# Fitting a minibinder to a helix-turn-helix protein

A surface that mixes oily and polar groups poses a chemical problem. Covering hydrophobic side chains is generally favorable, but a polar group that loses its water needs a new partner. This site, on a helix-turn-helix domain protein from Acidobacteriaceae, has both kinds of group, spread over helices and loops.

Target sequence, possibly one domain of the protein: MNLSSVGIPSNTNGQDASVNQSYSLPRDISSRFGRRLRELRQSRNLTQLAMAEQFGIDRSFISDVECGRKSISLPTLEVMALGFKLSLSDILRGI

Starting minibinder, 81 residues: MSEEEEMRELRRVLREAARENGRNYGEVALAFARIMRERGVSEEEAARRWRRFERENAEAFRELSSPGALPVFENFFRLYQ

In silico complex, binder last:
């Protein structure tokens, strides 16, 4: 059952059922960004509340975004990127 | 763009933030910081203008999720380079 790691290779139509499923393209973008956001926040030792207070964003909104329940607007993405001291391309890295 | 047009845009951003889920003043703080940096305003003057903006728009700020937005503005002003 253990299949290849074709998660990111260019376009293959071989259809291995890999898997698991990870972040791959078939998962929705909100879930992928949510995981990235949680990783960024946690790597800086910020609670959701501390991030909310520092960035001027509601804590429940941060929770919803991290869980993939809500998407974000480009202006909100810019607020987050600046707050983390990242470019827009960097905050989206890997998603 | 004239200063009046900039303030009109900032009030529009503030009203949108007050209506959105999340009720976020970070967007208006960032927009304000960008304009202050573009005009070359010192940090002290930018803070005075921000406090005036808060007072002039107190109703909208009361509807946002967190009072006391000056520290958020100051942080973004320092970071926006």
């Amino acid at each position: 059952m253990n299949l290849s790691s074709v998660g990111i290779p260019s376009n293959t139509n071989g259809q291995d059922a890999s898997v698991n499923q990870s972040y791959s393209l078939p998962r929705d973008i909100s879930s992928r960004f949510g995981r990235r956001l949680r990783e960024l926040r946690q790597s800086r030792n910020l609670t959701q509340l501390a991030m909310a207070e520092q960035f001027g964003i509601d804590r429940s909104f941060i929770s919803d975004v991290e869980c993939g329940r809500k998407s974000i607007s480009l202006p909100t993405l810019e607020v987050m990127a600046l707050g983390f001291k990242l470019s827009l391309s960097d905050i989206l890295r890997g998603i | 763009m004239s200063e009046e047009e900039e303030m009109r845009e900032l009030r529009r951003v503030l009203r949108e933030a007050a209506r959105e889920n999340g009720r976020n003043y970070g967007e208006v703080a960032l927009a304000f910081a960008r304009i202050m940096r573009e005009r070359g305003v010192s940090e002290e003057e930018a803070a005075r203008r921000w406090r005036r903006f808060e007072r002039e728009n107190a109703e909208a700020f009361r509807e946002l999720s967190s009072p006391g937005a000056l520290p958020v503005f100051e942080n973004f002003f320092r970071l926006y380079q």

All structures and changes in binding described here are computed predictions, and none has been measured. Each variant is made from the parent sequence, meaning the best design so far, and is compared with it.

## 1. Positions 60 and 65

Q: What happens when binder Ala60 to Arg, in helix 3, is combined with Ser65 to Phe, in a loop?

A: Predicted affinity is about the same, and the parent sequence stays. Neither position keeps a steady contact with the target before or after mutation, so the added charge and aromatic ring probably have little to act on.

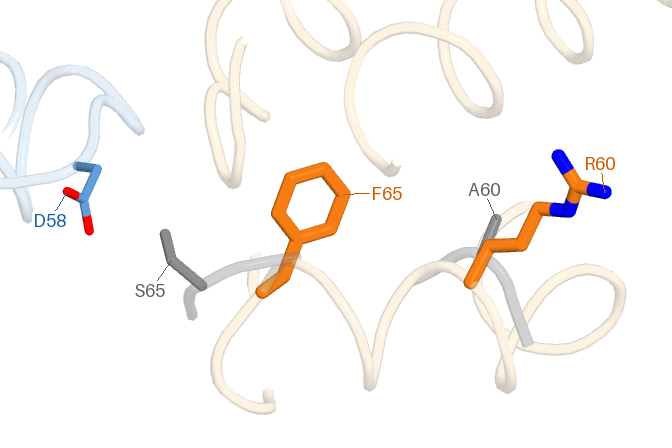
Binder Ala60 to Arg and Ser65 to Phe with target Asp58; in the close-ups, old side chains are gray, new ones orange and target residues blue. In every panel, a dashed line is a polar contact in that particular model; the text goes by what most predictions agree on, which may be fewer bonds.

## 2. Positions 30 and 80

Q: How does the binder fare with Leu30 to Arg, in helix 2, and Tyr80 to Phe, near its C terminus?

A: It comes out far behind in the prediction and is dropped. In the parent sequence, Leu30 lies against target Glu78, Val79 and Leu82, and Tyr80 also covers that leucine. The variant cannot be placed reliably, so its contacts are unknown. Putting a charge on a largely oily patch is a plausible cost, although the loss of the tyrosine hydroxyl may also matter.

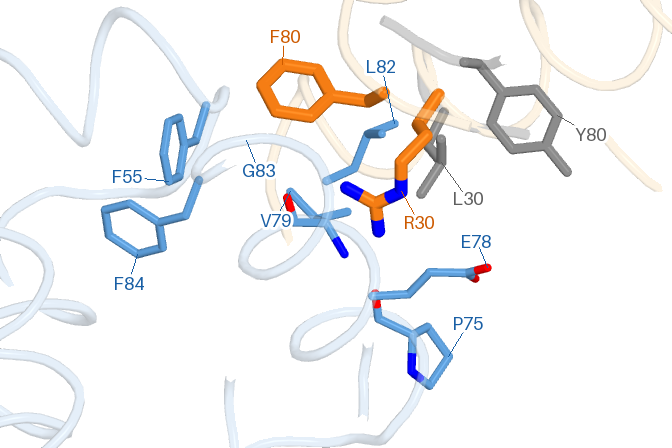
Binder Leu30 to Arg and Tyr80 to Phe, overlaid on the earlier pose, with target Glu78, Val79 and Leu82.

## 3. Positions 24 and 25

Q: What follows from binder Asn24 to Arg and Tyr25 to Glu, where a loop enters helix 2?

A: Predicted affinity falls, and neither mutation is kept. Asn24 rests against target Ile57, whereas arginine only grazes target Gly56. Glu25 retains the backbone hydrogen bond to Gly56 but lacks tyrosine's packing there. A looser fit along this target loop may explain the loss, with either mutation potentially responsible.

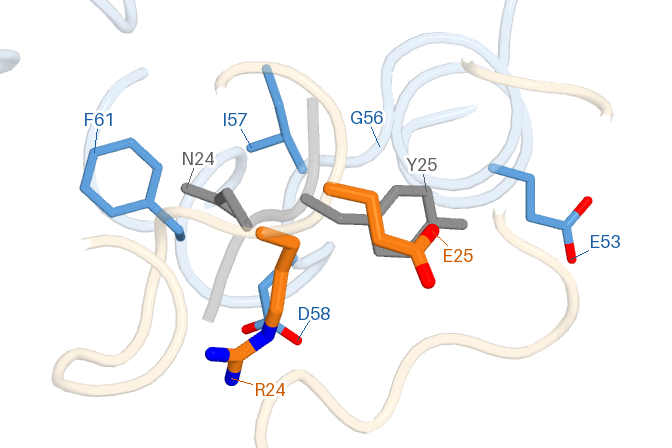
Binder Asn24 to Arg and Tyr25 to Glu with target Gly56, Ile57 and Asp58.

## 4. Positions 25 and 27

Q: What do Tyr25 to Phe and Glu27 to Ser do in the binder's helix 2?

A: They leave predicted affinity essentially level, so the parent sequence stands. Phe25 meets target Gly56 as tyrosine does, suggesting that the hydroxyl is dispensable. Glu27 lies on target Pro75 and Val79, while the shorter serine only brushes the valine. Elsewhere, binder Glu20 gains a hydrogen bond to target Thr76, which may offset the lost packing.

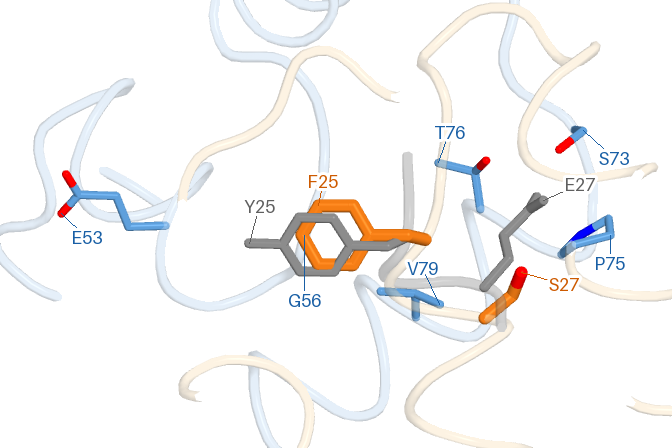
Binder Tyr25 to Phe and Glu27 to Ser with target Gly56, Pro75, Thr76 and Val79.

## 5. Positions 27 and 30

Q: How does the same binder helix respond to Glu27 to Arg and Leu30 to Asp?

A: The result is a large predicted loss, and the variant is set aside. The original residues together cover target Pro75, Glu78, Val79 and Leu82, but the variant has no dependable modelled position. Aspartate could be costly to bury and could repel target Glu78. Both charged replacements of Leu30 accompany large losses, though neither is tested alone.

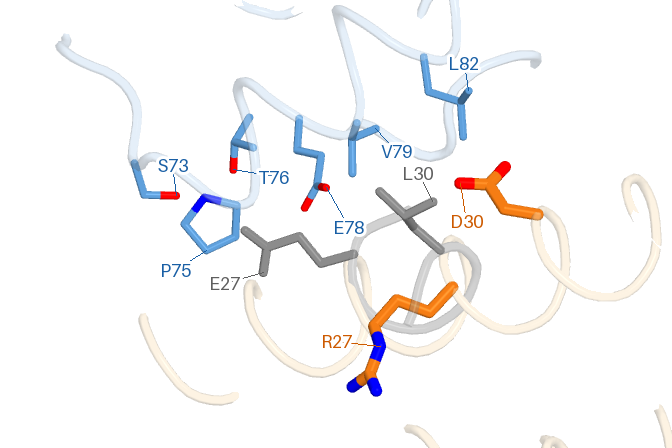
Binder Glu27 to Arg and Leu30 to Asp, superimposed on the earlier pose, with target Pro75, Glu78, Val79 and Leu82.

## 6. Positions 75 and 76

Q: What is the effect of Asn75 to Phe and Phe76 to Leu in the binder's helix 4?

A: The pair is predicted to strengthen binding and enters the parent sequence. Asn75 scarcely reaches target Gln54, but phenylalanine settles against target Gln54, Phe55 and Gly83. Leu76 keeps the contacts with target Val79 and Leu82 while giving up Phe55, which binder Val72 now touches. The new ring plausibly buries more surface, although the gain belongs to the pair.

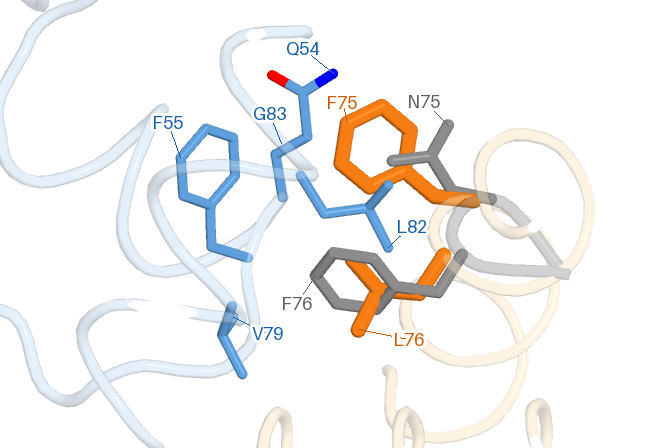
Binder Asn75 to Phe and Phe76 to Leu with target Gln54, Phe55, Val79, Leu82 and Gly83.

## 7. Positions 27 and 76

Q: Where do binder Glu27 to Val and Leu76 to Met leave the design?

A: It comes out ahead in the prediction, and both mutations are carried forward. In the parent sequence, Glu27 rests only on target Pro75, while valine also reaches target Val79. Met76 stays on Val79 and trades target Leu82 for Phe55. An uncharged valine and a flexible methionine may suit this nonpolar surface better, but their contributions cannot be separated.

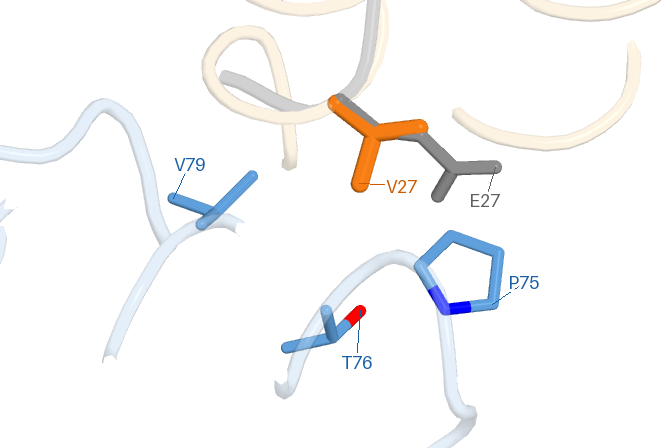
Binder Glu27 to Val with target Pro75, Thr76 and Val79.

## 8. Position 27

Q: What does binder Val27 to Phe do on its own?

A: Predicted affinity is lower, so valine stays. The ring touches target Pro75 and Val79, just as valine does. However, binder Leu30 and Met76 both lose contact with Val79, and Leu30 picks up target Leu82. The extra bulk seems to disturb the packing of its neighbors.

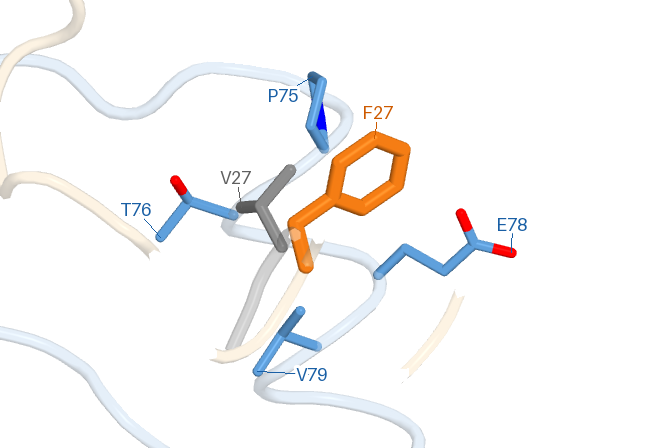
Binder Val27 to Phe with target Pro75, Thr76, Glu78 and Val79.

## 9. Positions 21 and 79

Q: What comes of binder Asn21 to Tyr, in a loop, with Leu79 to Ser, in helix 4?

A: These mutations are predicted to weaken binding and are not retained. Asn21 lightly touches target Asp58, Phe61 and Lys70, and tyrosine merely skims Phe61 and Lys70. Binder Leu79 spans target Leu82 and Lys85, but serine reaches only Leu82. Lysine's long carbon chain offers a nonpolar surface, so losing that contact may contribute.

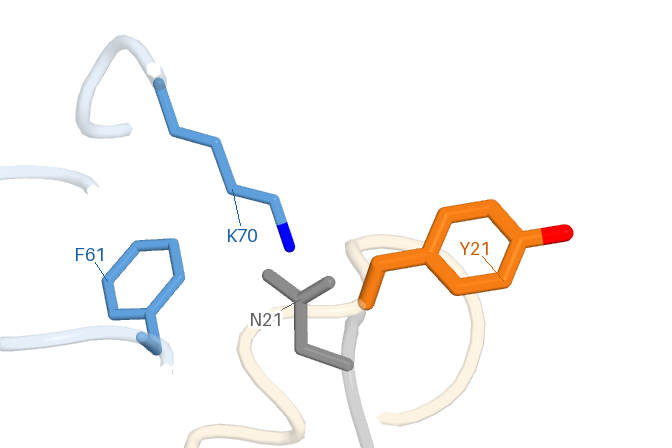
Binder Asn21 to Tyr with target Phe61 and Lys70.

## 10. Positions 72 and 79

Q: How do Val72 to Leu and Leu79 to Gln, both in binder helix 4, affect the prediction?

A: Predicted affinity falls sharply, leaving the parent sequence in place. Position 72 keeps target Phe55 but loses Gly56, and position 79 keeps target Leu82 but loses Lys85. Binder Phe75 also leaves target Gln54 and Phe55. At target Asp58, the salt bridge from binder Arg23 disappears and a contact from binder Ser65 appears. Together the mutations seem to unsettle helix 4.

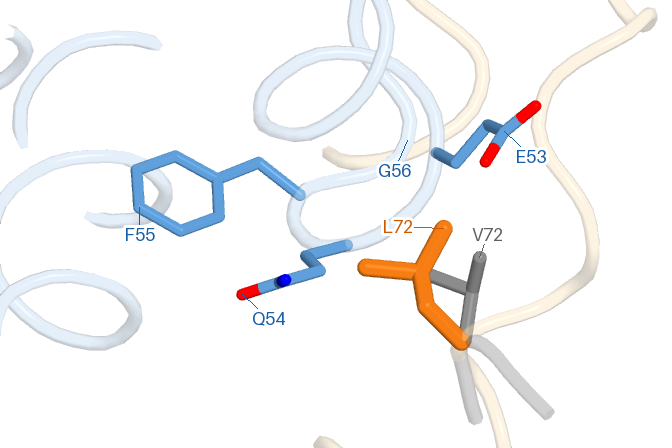
Binder Val72 to Leu with target Glu53, Gln54, Phe55 and Gly56.

## 11. Position 25

Q: What happens with Tyr25 to Met alone, at the start of binder helix 2?

A: Predicted affinity rises sharply, and this variant becomes the parent sequence. Methionine preserves the backbone hydrogen bond to target Gly56 without tyrosine's packing on that residue. Binder Ser65 comes against target Asp58, while binder Arg23 loses its salt bridge there. The mutation is isolated, yet these contacts do not explain so large a gain. A slimmer, flexible side chain may let the nearby loops settle more comfortably.

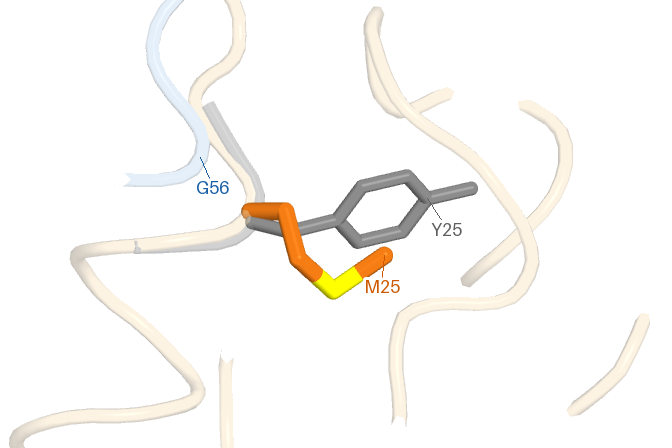
Binder Tyr25 to Met with target Gly56.

## 12. Position 24

Q: What is the effect of binder Asn24 to Gln, which lengthens the side chain by one carbon?

A: Predicted affinity is much lower, and asparagine is retained. Asn24 lies against target Ile57 and hydrogen-bonds to the backbone of target Asp58. Glutamine makes only glancing contact with target Gly56, Phe61 and Thr76, and binder Glu20 loses its hydrogen bond to target Ser73. Since the amide group is unchanged, its reach is probably what matters.

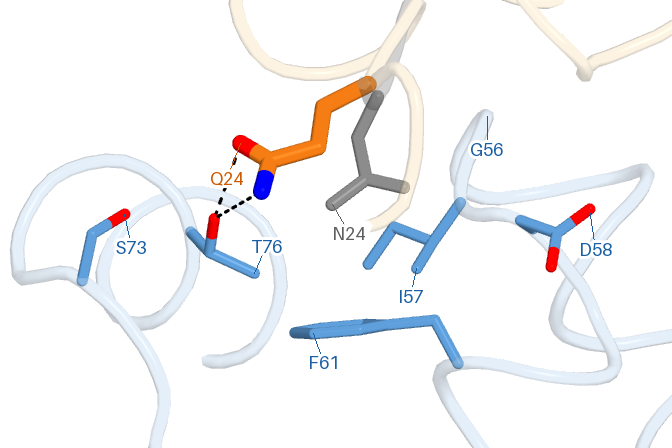
Binder Asn24 to Gln with target Gly56, Ile57, Asp58, Phe61, Ser73 and Thr76.

## 13. Positions 25 and 76

Q: How does the binder fare with Met25 to Trp and Met76 to Phe?

A: It suffers a large predicted loss, so both methionines stay. Trp25 keeps the backbone bond and adds packing on target Gly56, while Phe76 extends from target Phe55 to Val79 and Leu82. Binder Val27 also gains Val79. However, binder Asn24 trades its bond to the target Asp58 backbone for target Thr76, and binder Asn21 and Ser65 leave target Phe61 and Asp58, respectively. The added packing may come at the expense of the loop contacts.

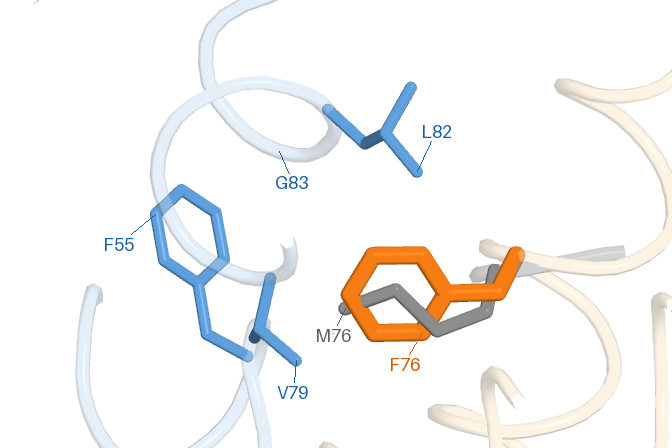
Binder Met76 to Phe with target Phe55, Val79, Leu82 and Gly83.

## 14. Positions 25 and 75

Q: What follows from binder Met25 to Tyr together with Phe75 to Arg?

A: The variant comes out far behind in the prediction and is discarded. Tyrosine again covers target Gly56. Arg75 keeps target Gln54 and bonds to the Gly83 backbone, but lacks the ring's packing on Phe55 and Gly83. Binder Val27 gains target Val79, while binder Glu20, Asn21 and Ser65 lose contacts. Reversing variant 11 could account for much of the loss, so arginine's share is uncertain.

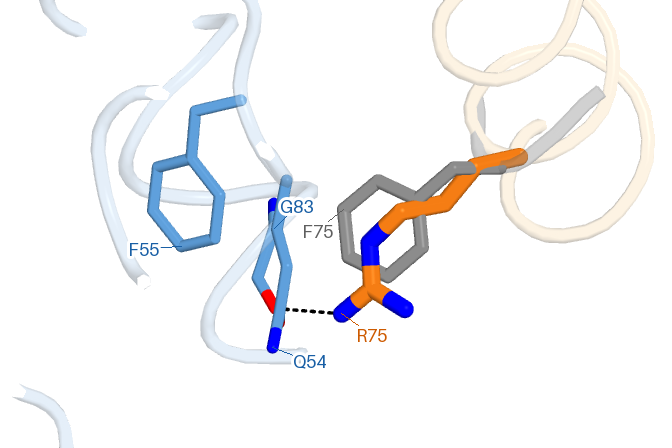
Binder Phe75 to Arg with target Gln54, Phe55 and Gly83.

## 15. Position 72

Q: What does Val72 to Ala do in binder helix 4?

A: It is predicted to weaken binding, and valine remains. Valine sits against target Gly56, whereas alanine only brushes the stretch from Glu53 to Gly56. New hydrogen bonds join binder Asn21 to the target Ser71 backbone and binder Asn24 to target Thr76, and binder Met76 reaches target Leu82. These apparently do not make up for the lost fit.

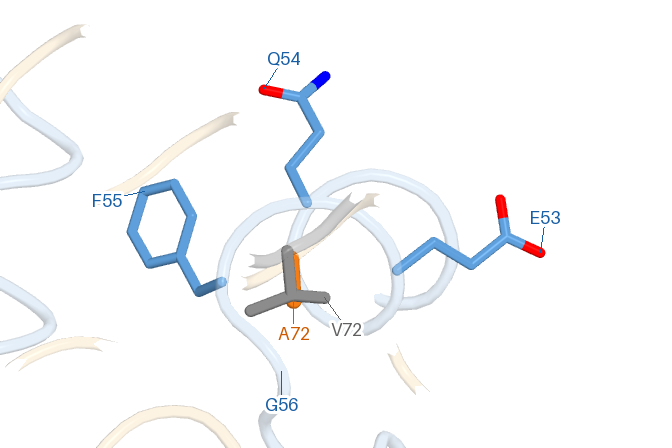
Binder Val72 to Ala with target Glu53, Gln54, Phe55 and Gly56.

## 16. Positions 20 and 24

Q: How does the binder loop before helix 2 respond to Glu20 to Tyr and Asn24 to Val?

A: Predicted affinity falls steeply, and neither mutation is adopted. In the parent sequence, Glu20 bonds to target Ser73, and Asn24 to the target Asp58 backbone. The variant's placement is too uncertain to assign contacts. Valine's side chain cannot form hydrogen bonds, which offers one possible reason, but the bulky tyrosine may contribute too.

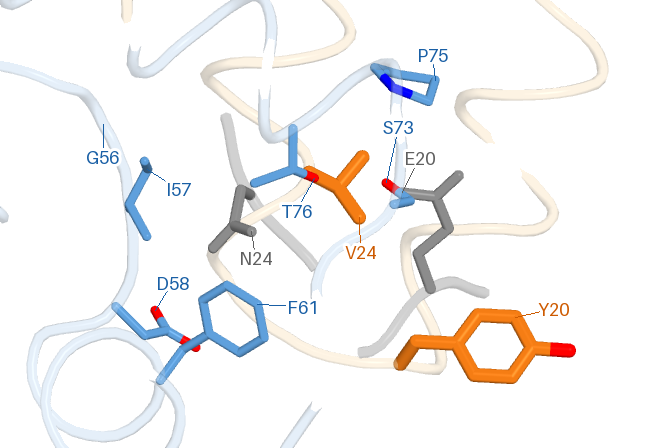
Binder Glu20 to Tyr and Asn24 to Val with target Ile57, Asp58 and Ser73.

## 17. Position 72

Q: What comes of binder Val72 to His?

A: The mutation is predicted to weaken binding greatly and is not kept. Histidine retains valine's contact with target Gly56, adds Glu53 and hydrogen-bonds to the backbone of each. Binder Asn24 also gains a bond to target Thr76. These added contacts do not explain the loss. Burying a larger, polar ring may cost more than its bonds return.

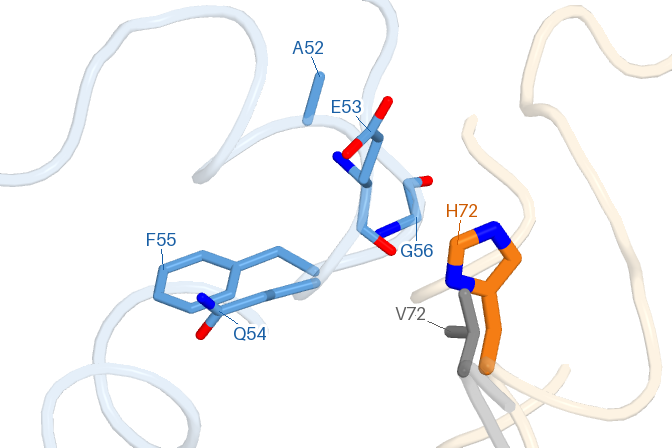
Binder Val72 to His with target Ala52, Glu53, Gln54, Phe55 and Gly56.

## 18. Positions 20 and 26

Q: What happens with binder Glu20 to Asp, in the loop, and Gly26 to Ala, in helix 2?

A: The pair brings a large predicted loss, and the parent sequence stands. Asp20 still bonds to target Ser73 and adds Thr76, while binder Asn21 gains bonds to target Ser71. Ala26 presses on target Gly56 and Val79, but neither it nor binder Met25 keeps the backbone bond to Gly56. Binder Tyr80 also leaves target Leu82. The added methyl group may hold the backbones apart, though it is not tested alone.

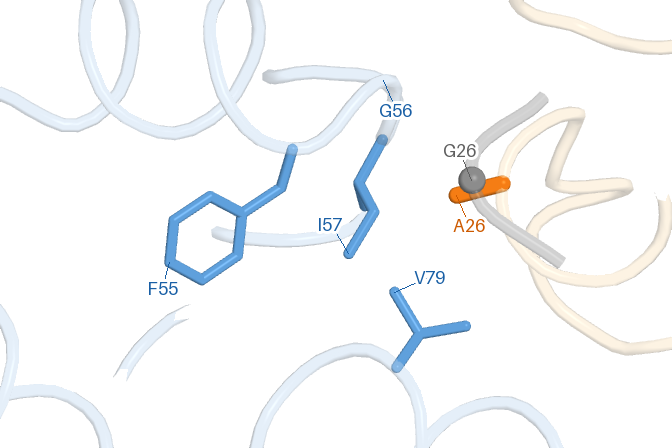
Binder Gly26 to Ala with target Phe55, Gly56, Ile57 and Val79.

## The resulting design

Variant 11 is the overall best, with much higher predicted affinity than the starting design. It carries Tyr25 to Met, Glu27 to Val, Asn75 to Phe and Phe76 to Met.

Final sequence: MSEEEEMRELRRVLREAARENGRNMGVVALAFARIMRERGVSEEEAARRWRRFERENAEAFRELSSPGALPVFEFMFRLYQ

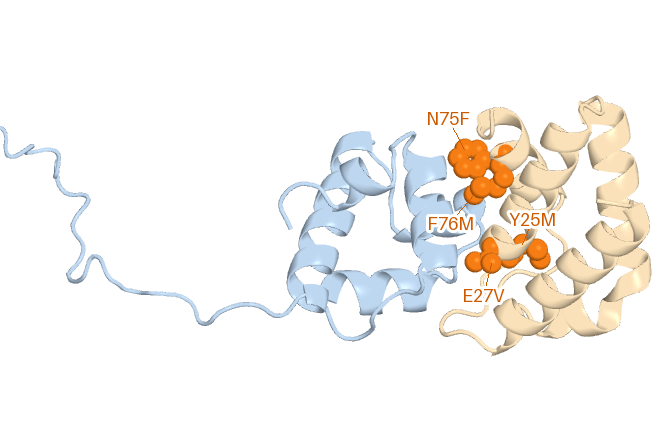
The whole final complex, with the target pale blue, the binder pale orange and side chains that differ from the start as orange spheres.

## What this target wants from a binder

Along the target's loops, the predictions favor a close polar fit. Binder Met25 and Gly26 bond through their backbones to target Gly56, binder Asn24 to the backbone of target Asp58, and binder Glu20 to target Ser73. Asparagine is preferred at 24 and methionine over tyrosine at 25, and glycine appears safest at 26.

On the target's helices, the predictions favor nonpolar side chains of suitable size. Binder Val27 and Leu30 cover target Pro75, Thr76, Glu78 and Val79, beside a salt bridge from binder Arg34 to Glu78. The binder's aromatic Phe75 and flexible Met76 meet target Phe55, while its Leu79 and Tyr80 cover target Leu82. At binder position 72, next to target Gly56, valine is favored over both alanine and histidine.

The predictions argue against a large ring at binder position 27 and a longer amide at 24. Less certainly, because the mutations come in pairs, they also discourage charge at 30 and polar side chains at 79. They do not reward extra contacts as such, and tend to favor packing that leaves the hydrogen bonds to the target's backbone undisturbed.